# Designing an antibody Fv against an Acinetobacter BapA/Bap/LapF prefix-like domain

The target, a BapA/Bap/LapF family prefix-like domain-containing protein from Acinetobacter, possibly just one domain of it: MKEIQLINKKTKEKIQMNADTVRIDQSSIVKIKISKSDIVQMSQDGTNLILVLRSGERLVVENFYANNHEDLTSSLVIEEQSGTLCG

The starting antibody Fv: VH: EVQLVESGGGLVQPGGSLRLSCAASGFTISDYFMHWVRQAPGKGLEWVASIYPDGETTSYADSVKGRFTISADTSKNTAYLQMNSLRAEDTAVYYCARDDATSFDYWGQGTLVTVSS VL: DIQMTQSPSSLSASVGDRVTITCRASQSISSFLAWYQQKPGKAPKLLIYSASSLQSGVPSRFSGSRSGTDFTLTISSLQPEDFATYYCQQIFNGKSTFGQGTKVEIK

The site lies mostly on target strands, spanning Val40 to Asp45 and Ile50 to Val60, including a loop at Arg54 and Ser55, with Asp20 and Thr21 alongside. HC and LC mark the antibody's heavy and light chains, each numbered sequentially. Every step alters the incumbent, the best design so far, and is compared with it. All structures and effects on binding described here come from computation, and none from experiment.

1. What happens on swapping LC tyrosine 49 to arginine? This framework tyrosine only grazes target Asp45. The variant is predicted to bind more tightly and becomes the incumbent. Arg49 forms a salt bridge with Asp45, while HC Phe33 gains contact with target Val40 and HC Thr102 with target Ile50. A long, positive side chain probably suits the carboxylate better than a neutral ring does.

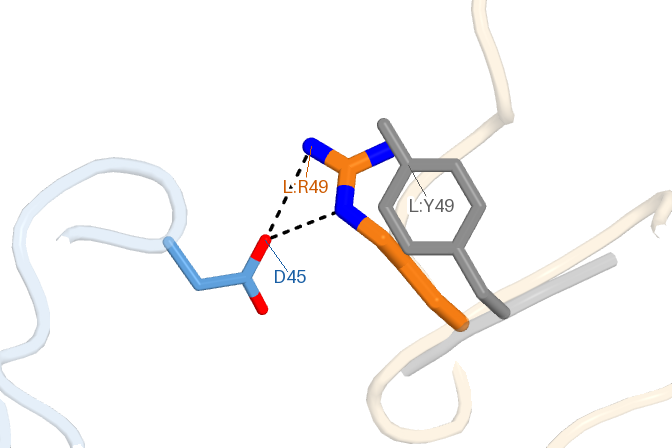
LC tyrosine 49 to arginine beside target Asp45, with the old side chain gray, the new one orange and the target blue. Dashes in these pictures mark polar contacts in a single prediction; a bond that most other predictions lack is treated as absent in the text.

2. How does HC tyrosine 52 to threonine fare? The tyrosine, in CDR-H2, rests against target Val40. The swap scores above the incumbent and is carried forward. Thr52 lies against target Arg54, and HC Pro53 takes over at Val40. HC Thr57 gains a hydrogen bond to Arg54, and HC Phe33 a backbone hydrogen bond to target Gln41. Removing the bulky ring may let the neighboring residues settle closer.

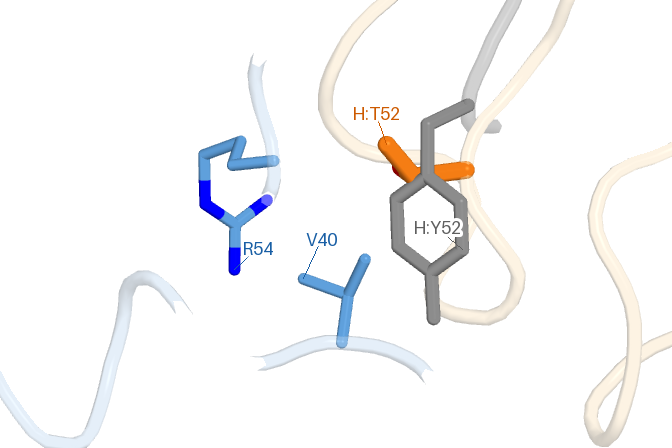
HC tyrosine 52 to threonine, with target Val40 and Arg54.

3. What does LC arginine 49 to tyrosine do in this new setting? The arginine holds the salt bridge to target Asp45. Predicted binding is weaker, so arginine stays. The restored tyrosine hardly reaches Asp45, and HC Ala101 loses contact with target Ile50. This mirrors step 1 and supports the inference that positive charge helps here.

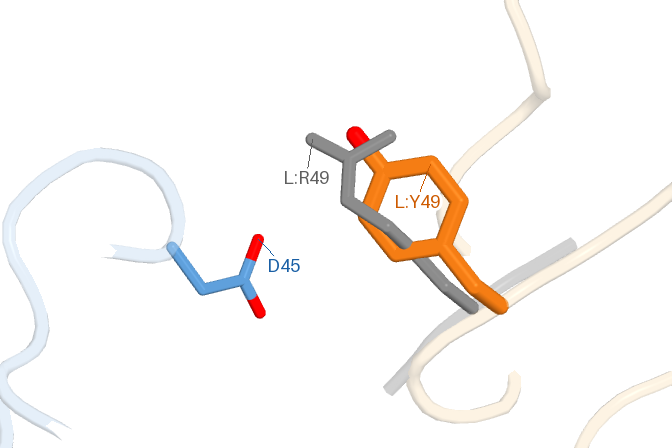
LC arginine 49 to tyrosine, with target Asp45.

4. What follows from HC threonine 57 to serine? This CDR-H2 threonine lies against target Arg54 and hydrogen bonds to it. The design scores level with the incumbent, which stays. Serine keeps both interactions, suggesting that threonine's extra methyl group adds little.

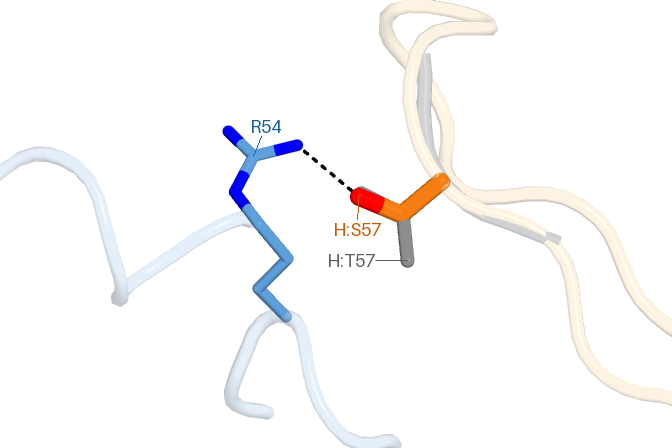
HC threonine 57 to serine, with target Arg54.

5. What is the effect of HC aspartate 31 to serine? The aspartate, in CDR-H1, just brushes target Gln41. Predicted binding is essentially unchanged, and the swap is not kept. Serine is equally distant, so this position probably sits too far out for its charge to matter much.

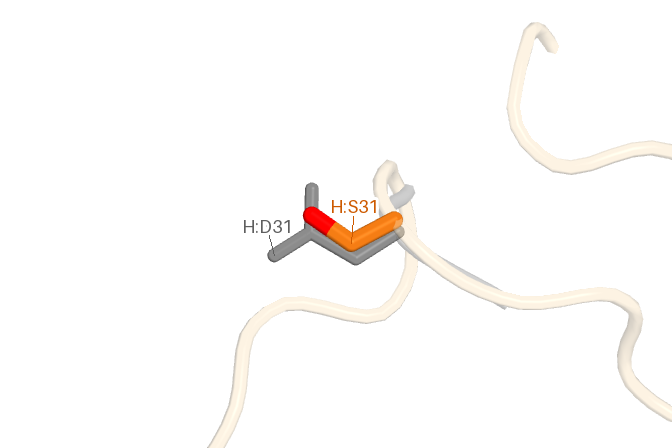
HC aspartate 31 to serine, with no target residue near enough to be drawn.

6. How does the interface respond to HC alanine 101 to glycine? This CDR-H3 alanine touches target Ile50 and makes a backbone hydrogen bond to target Arg58. The variant scores about even, and alanine remains in the incumbent. Glycine gives up the Ile50 contact but preserves the hydrogen bond, so the methyl group appears dispensable.

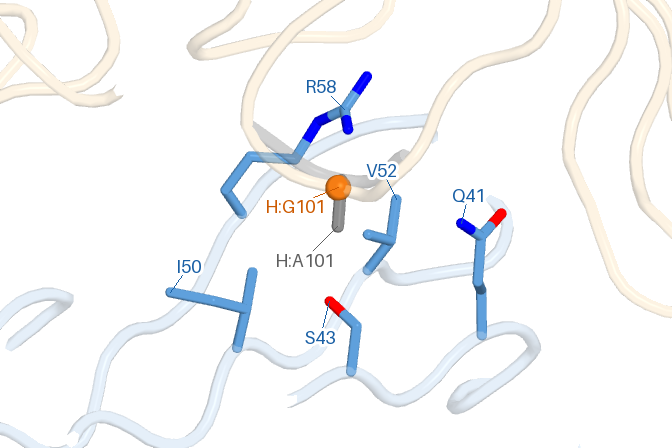
HC alanine 101 to glycine, with target Gln41, Ser43, Ile50, Val52 and Arg58.

7. What comes of LC glycine 94 to serine? The glycine, in CDR-L3, skims target Ser55, Gly56 and Glu57. The design scores below the incumbent and is dropped. Serine adds a hydrogen bond to the backbone of Ser55, so the contacts do not explain the loss. Perhaps the loop needs a backbone shape that glycine adopts more easily.

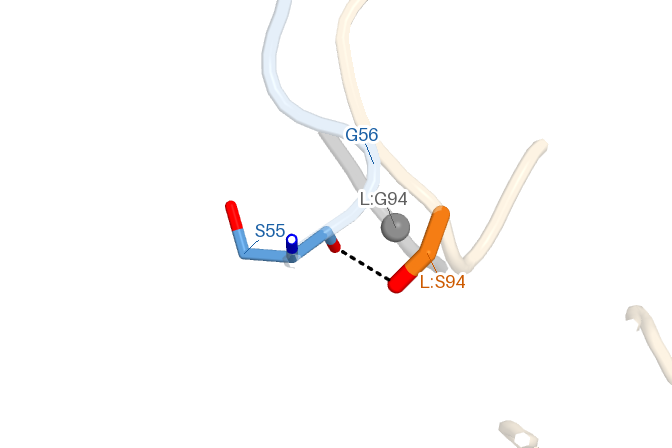
LC glycine 94 to serine, with target Ser55 and Gly56.

8. What changes with HC threonine 102 to valine? This CDR-H3 threonine sits against target Asp45 and Ile50. Predicted binding holds steady, and the incumbent is retained. Valine has nearly the same branched shape and makes the same contacts, which suggests that shape counts for more here than the hydroxyl.

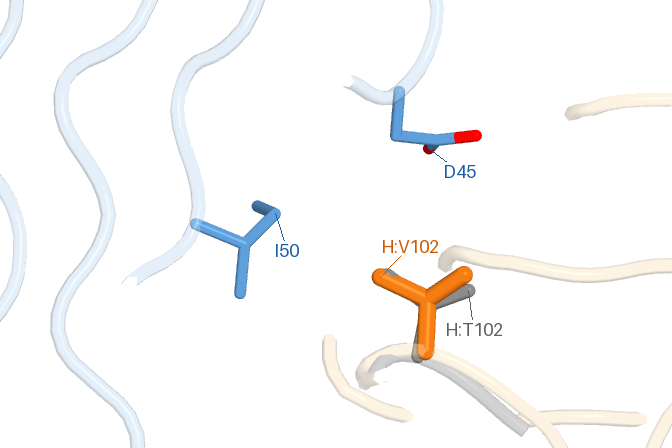
HC threonine 102 to valine, with target Asp45 and Ile50.

9. And HC threonine 102 to asparagine? Again the residue replaced is the one against target Asp45 and Ile50. This variant is predicted to bind far more weakly and is discarded. The antibody takes a different pose, in which Asn102 has no stable contact with the target. A polar amide may be a poor partner for Ile50, where both threonine and valine can offer a methyl group.

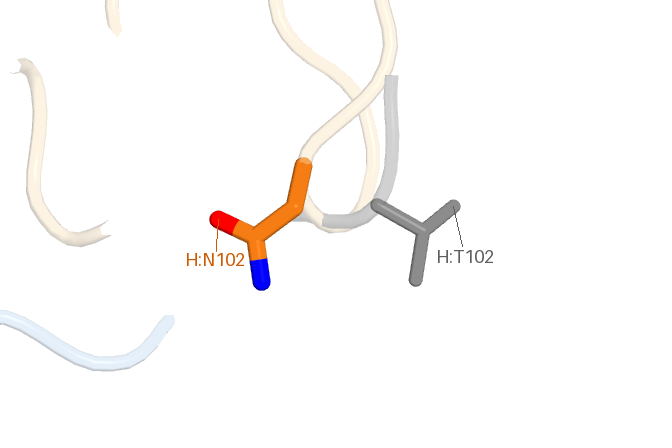
HC threonine 102 to asparagine, with the old binder laid onto the new pose and no target residue near enough to be drawn.

10. How do HC threonine 57 to tyrosine, HC aspartate 100 to asparagine and LC arginine 49 to lysine act together? Thr57 engages target Arg54, Asp100 in CDR-H3 makes a backbone hydrogen bond to target Ser43, and Arg49 pairs with target Asp45. The combination scores far below the incumbent and is dropped. All the new residues keep those interactions, but HC Asp54 loses its salt bridge to Arg54. The tyrosine ring might disturb that pairing, though no swap can be singled out.

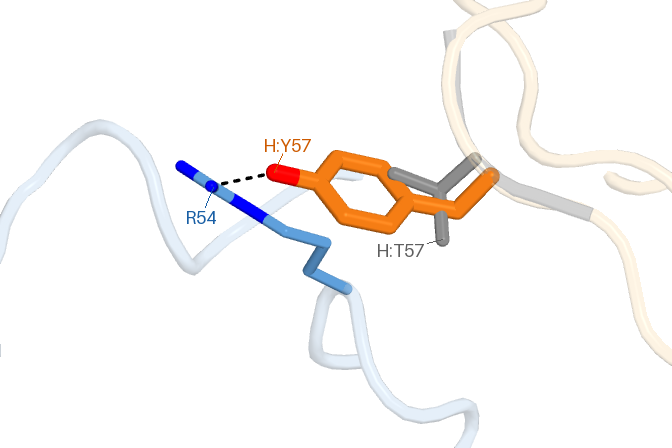
HC threonine 57 to tyrosine, with target Arg54.

11. What about HC threonine 57 to serine, HC aspartate 100 to leucine and LC arginine 49 to lysine? The old residues contact target Arg54, Ser43 and Asp45, respectively. Binding is predicted to weaken, so the incumbent stands. Ser57 still holds Arg54, but Leu100 only grazes target Gln41 and Ser43, and Lys49 scarcely reaches Asp45. Losing the backbone hydrogen bond and the salt bridge could explain the result, although the swaps' separate shares are unknown.

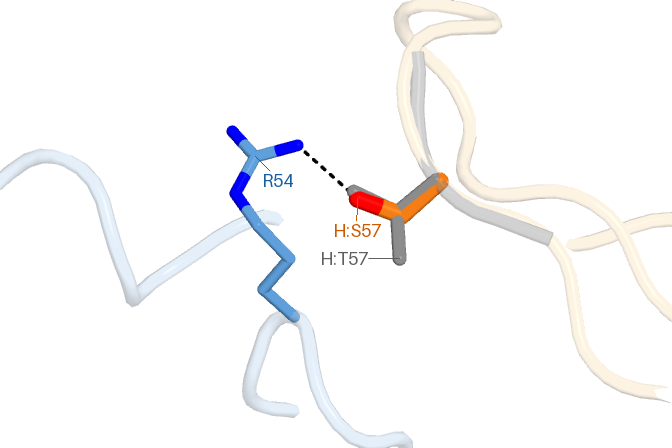
HC threonine 57 to serine, with target Arg54.

12. Where does LC asparagine 93 to leucine lead? This CDR-L3 asparagine lightly touches target Gly56, Glu57 and Arg58. The variant scores on a par with the incumbent and is not adopted. Leucine settles against Glu57, but a hydrocarbon side chain probably gains little beside a charged residue.

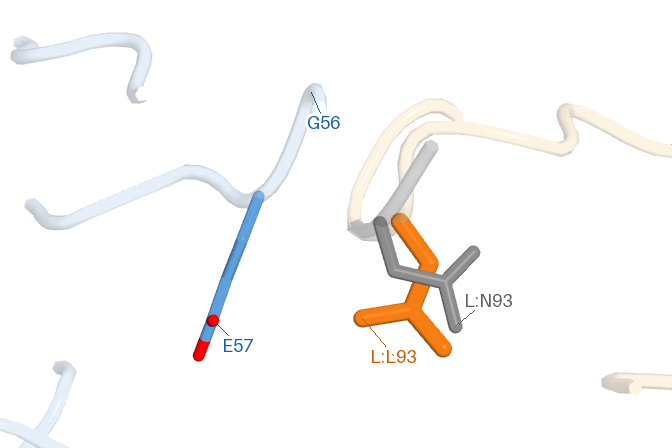
LC asparagine 93 to leucine, with target Gly56 and Glu57.

13. How does LC glycine 94 to threonine turn out? The glycine, as before, skims target Ser55 through Glu57. The design is predicted to bind more weakly, and glycine stays. Threonine hydrogen bonds to the backbone of Ser55 and Gly56. As with serine, the added bonding comes with a worse result, hinting that a side chain here costs more in strain or crowding than it returns.

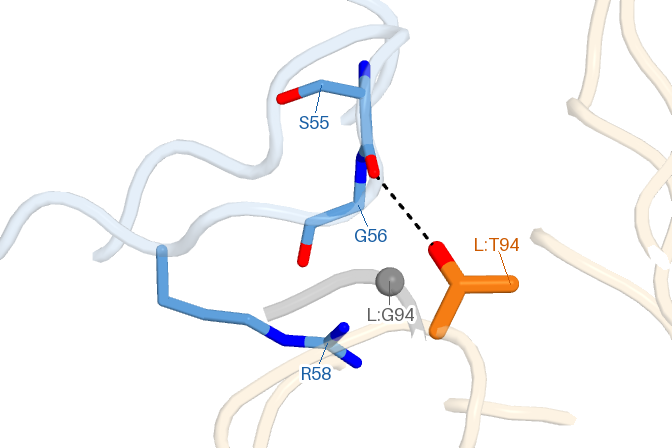
LC glycine 94 to threonine, with target Ser55, Gly56 and Arg58.

14. What results from HC threonine 102 to leucine, LC phenylalanine 92 to asparagine and LC asparagine 93 to tryptophan? Thr102 contacts target Asp45 and Ile50. Phe92, in CDR-L3, rests on target Asp20 and shares a backbone hydrogen bond with target Arg58, while Asn93 brushes Gly56 through Arg58. The set scores far below the incumbent and is discarded. Leu102 keeps its contacts, but Asn92 and Trp93 make only glancing ones. HC Phe33 leaves target Gly56, LC Phe32 leaves Ile50, and LC Ser50 loses its hydrogen bond to Asp45. A loosened CDR-L3 is a plausible cause, but the swaps cannot be separated.

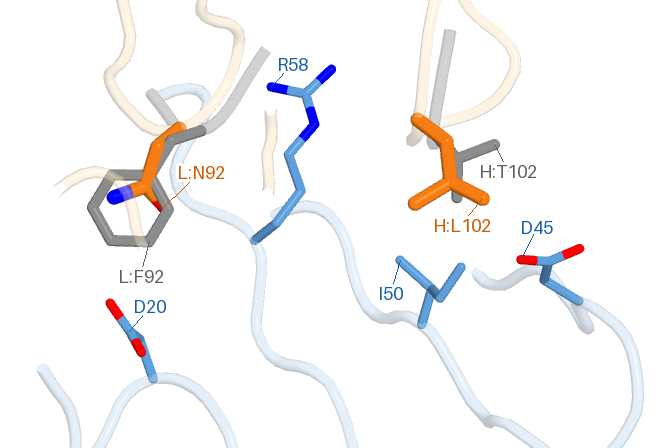
LC phenylalanine 92 to asparagine and HC threonine 102 to leucine, with target Asp20, Asp45, Ile50 and Arg58.

15. What happens with HC aspartate 100 to leucine, HC alanine 101 to glycine and LC arginine 49 to lysine? Asp100 bonds through the backbone to target Ser43, Ala101 contacts target Ile50 and Arg58, and Arg49 pairs with target Asp45. Together the swaps score above the incumbent, and all are carried forward. The backbone hydrogen bonds and the salt bridge survive, and Leu100 and Lys49 both lie against Asp45. HC Tyr32 gains target Gln41 and LC Phe32 gains target Asp20, while contacts lapse between HC Phe33 and target Gly56, HC Thr102 and Asp45, and LC Ser30 and target Thr21. The same leucine and lysine fared worse in step 11, and glycine alone changed little, so the benefit seems to depend on the combination. Glycine may give the loop freedom to seat the leucine.

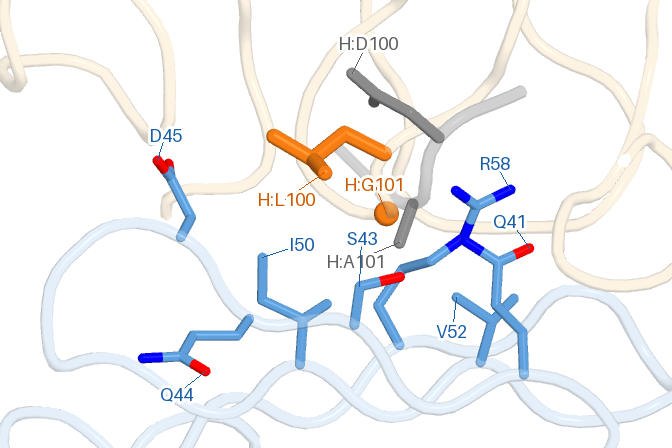
HC alanine 101 to glycine and HC aspartate 100 to leucine, with target Gln41, Ser43, Gln44, Asp45, Ile50, Val52 and Arg58.

16. What does HC aspartate 99 to lysine do? This CDR-H3 aspartate forms a salt bridge with target Arg58 and a backbone hydrogen bond to target Gln41. The variant scores far below the incumbent and is dropped. No reliable pose emerges, so its contacts cannot be read. Replacing an attractive charge pair with two positive side chains is the likely problem.

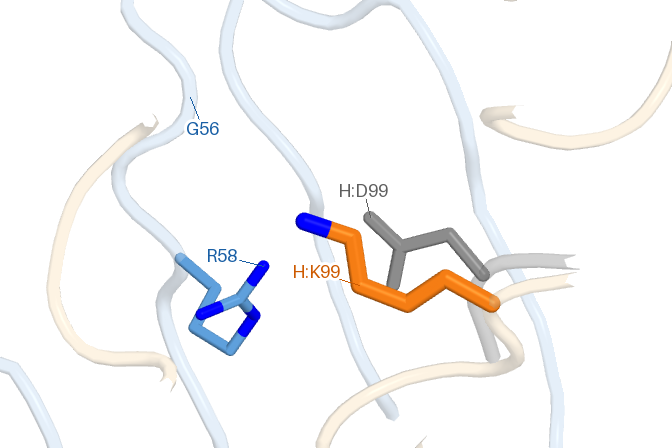
HC aspartate 99 to lysine, with target Gly56 and Arg58.

17. How do HC aspartate 31 to glutamate, HC glycine 101 to tyrosine and LC lysine 49 to glycine fare together? Asp31 brushes target Gln41, Gly101 bonds through the backbone to target Arg58, and Lys49 pairs with target Asp45. Predicted binding is much weaker, and the incumbent stays. Glu31 and Gly49 make no lasting contact. Tyr101 keeps the backbone bond and presses on target Gln41 and Val52, while HC Tyr32 and Phe33 lose their hold on Gln41. Gains at target Gly56, Ile50 and Arg58 do not compensate. The missing salt bridge and crowding by tyrosine may both contribute, but neither is isolated.

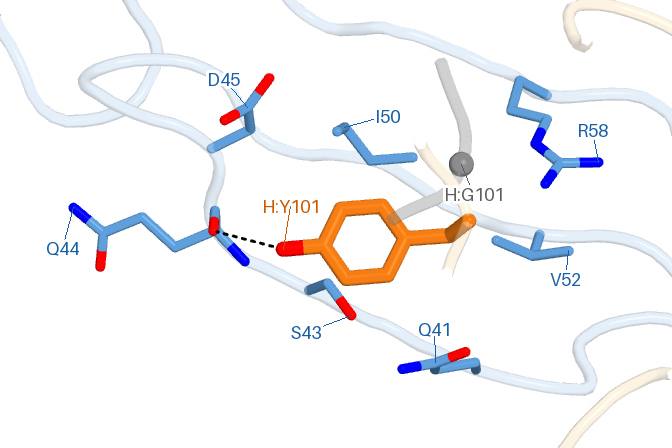
HC glycine 101 to tyrosine, with target Gln41, Ser43, Gln44, Asp45, Ile50, Val52 and Arg58.

The best design is the one from step 15. It differs from the start by HC Thr52, Leu100 and Gly101 and LC Lys49, has a confidently modelled interface, and is predicted to bind far more tightly than the starting Fv.

Its sequence: VH: EVQLVESGGGLVQPGGSLRLSCAASGFTISDYFMHWVRQAPGKGLEWVASITPDGETTSYADSVKGRFTISADTSKNTAYLQMNSLRAEDTAVYYCARDLGTSFDYWGQGTLVTVSS VL: DIQMTQSPSSLSASVGDRVTITCRASQSISSFLAWYQQKPGKAPKLLIKSASSLQSGVPSRFSGSRSGTDFTLTISSLQPEDFATYYCQQIFNGKSTFGQGTKVEIK

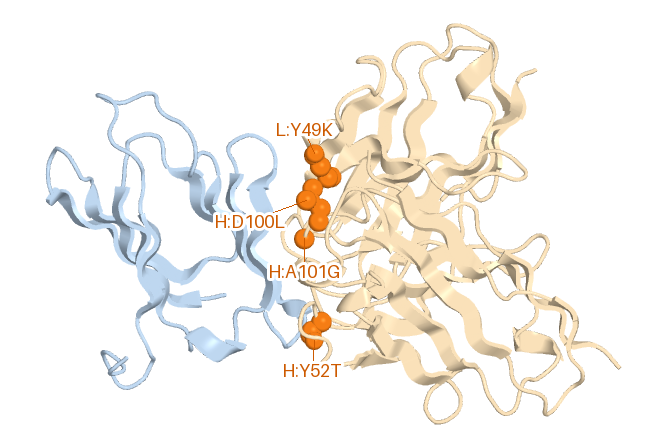
The whole final complex, with the target pale blue, the binder pale orange and the side chains that differ from the start as orange spheres.

The predictions favor a binder that answers this target's charges. Target Arg58 pairs with aspartate at HC 99, and target Asp45 with arginine or, in the right surroundings, lysine at LC 49. Target Arg54 is met by HC Asp54 and a small hydroxyl side chain at HC 57, with threonine preferred over tyrosine at HC 52.

Between these charges, the favored design makes backbone hydrogen bonds from HC 99 to 101 to target Gln41, Ser43 and Arg58. HC Phe33 covers target Val40 and Val52, and LC Phe32 covers target Asp20, Arg58 and Val60. Target Ile50 suits a compact, branched threonine or valine at HC 102. Leucine at HC 100 is favored in company with HC Gly101 and LC Lys49, while HC 31 and LC 93 tolerate the single swaps tried.

The predictions argue against lysine at HC 99, asparagine at HC 102, and serine or threonine in place of LC Gly94, even where these last two add hydrogen bonds. Bulky rings at HC 57 and 101 and the removal of LC Phe92 also deserve caution, though each was tried only alongside other swaps.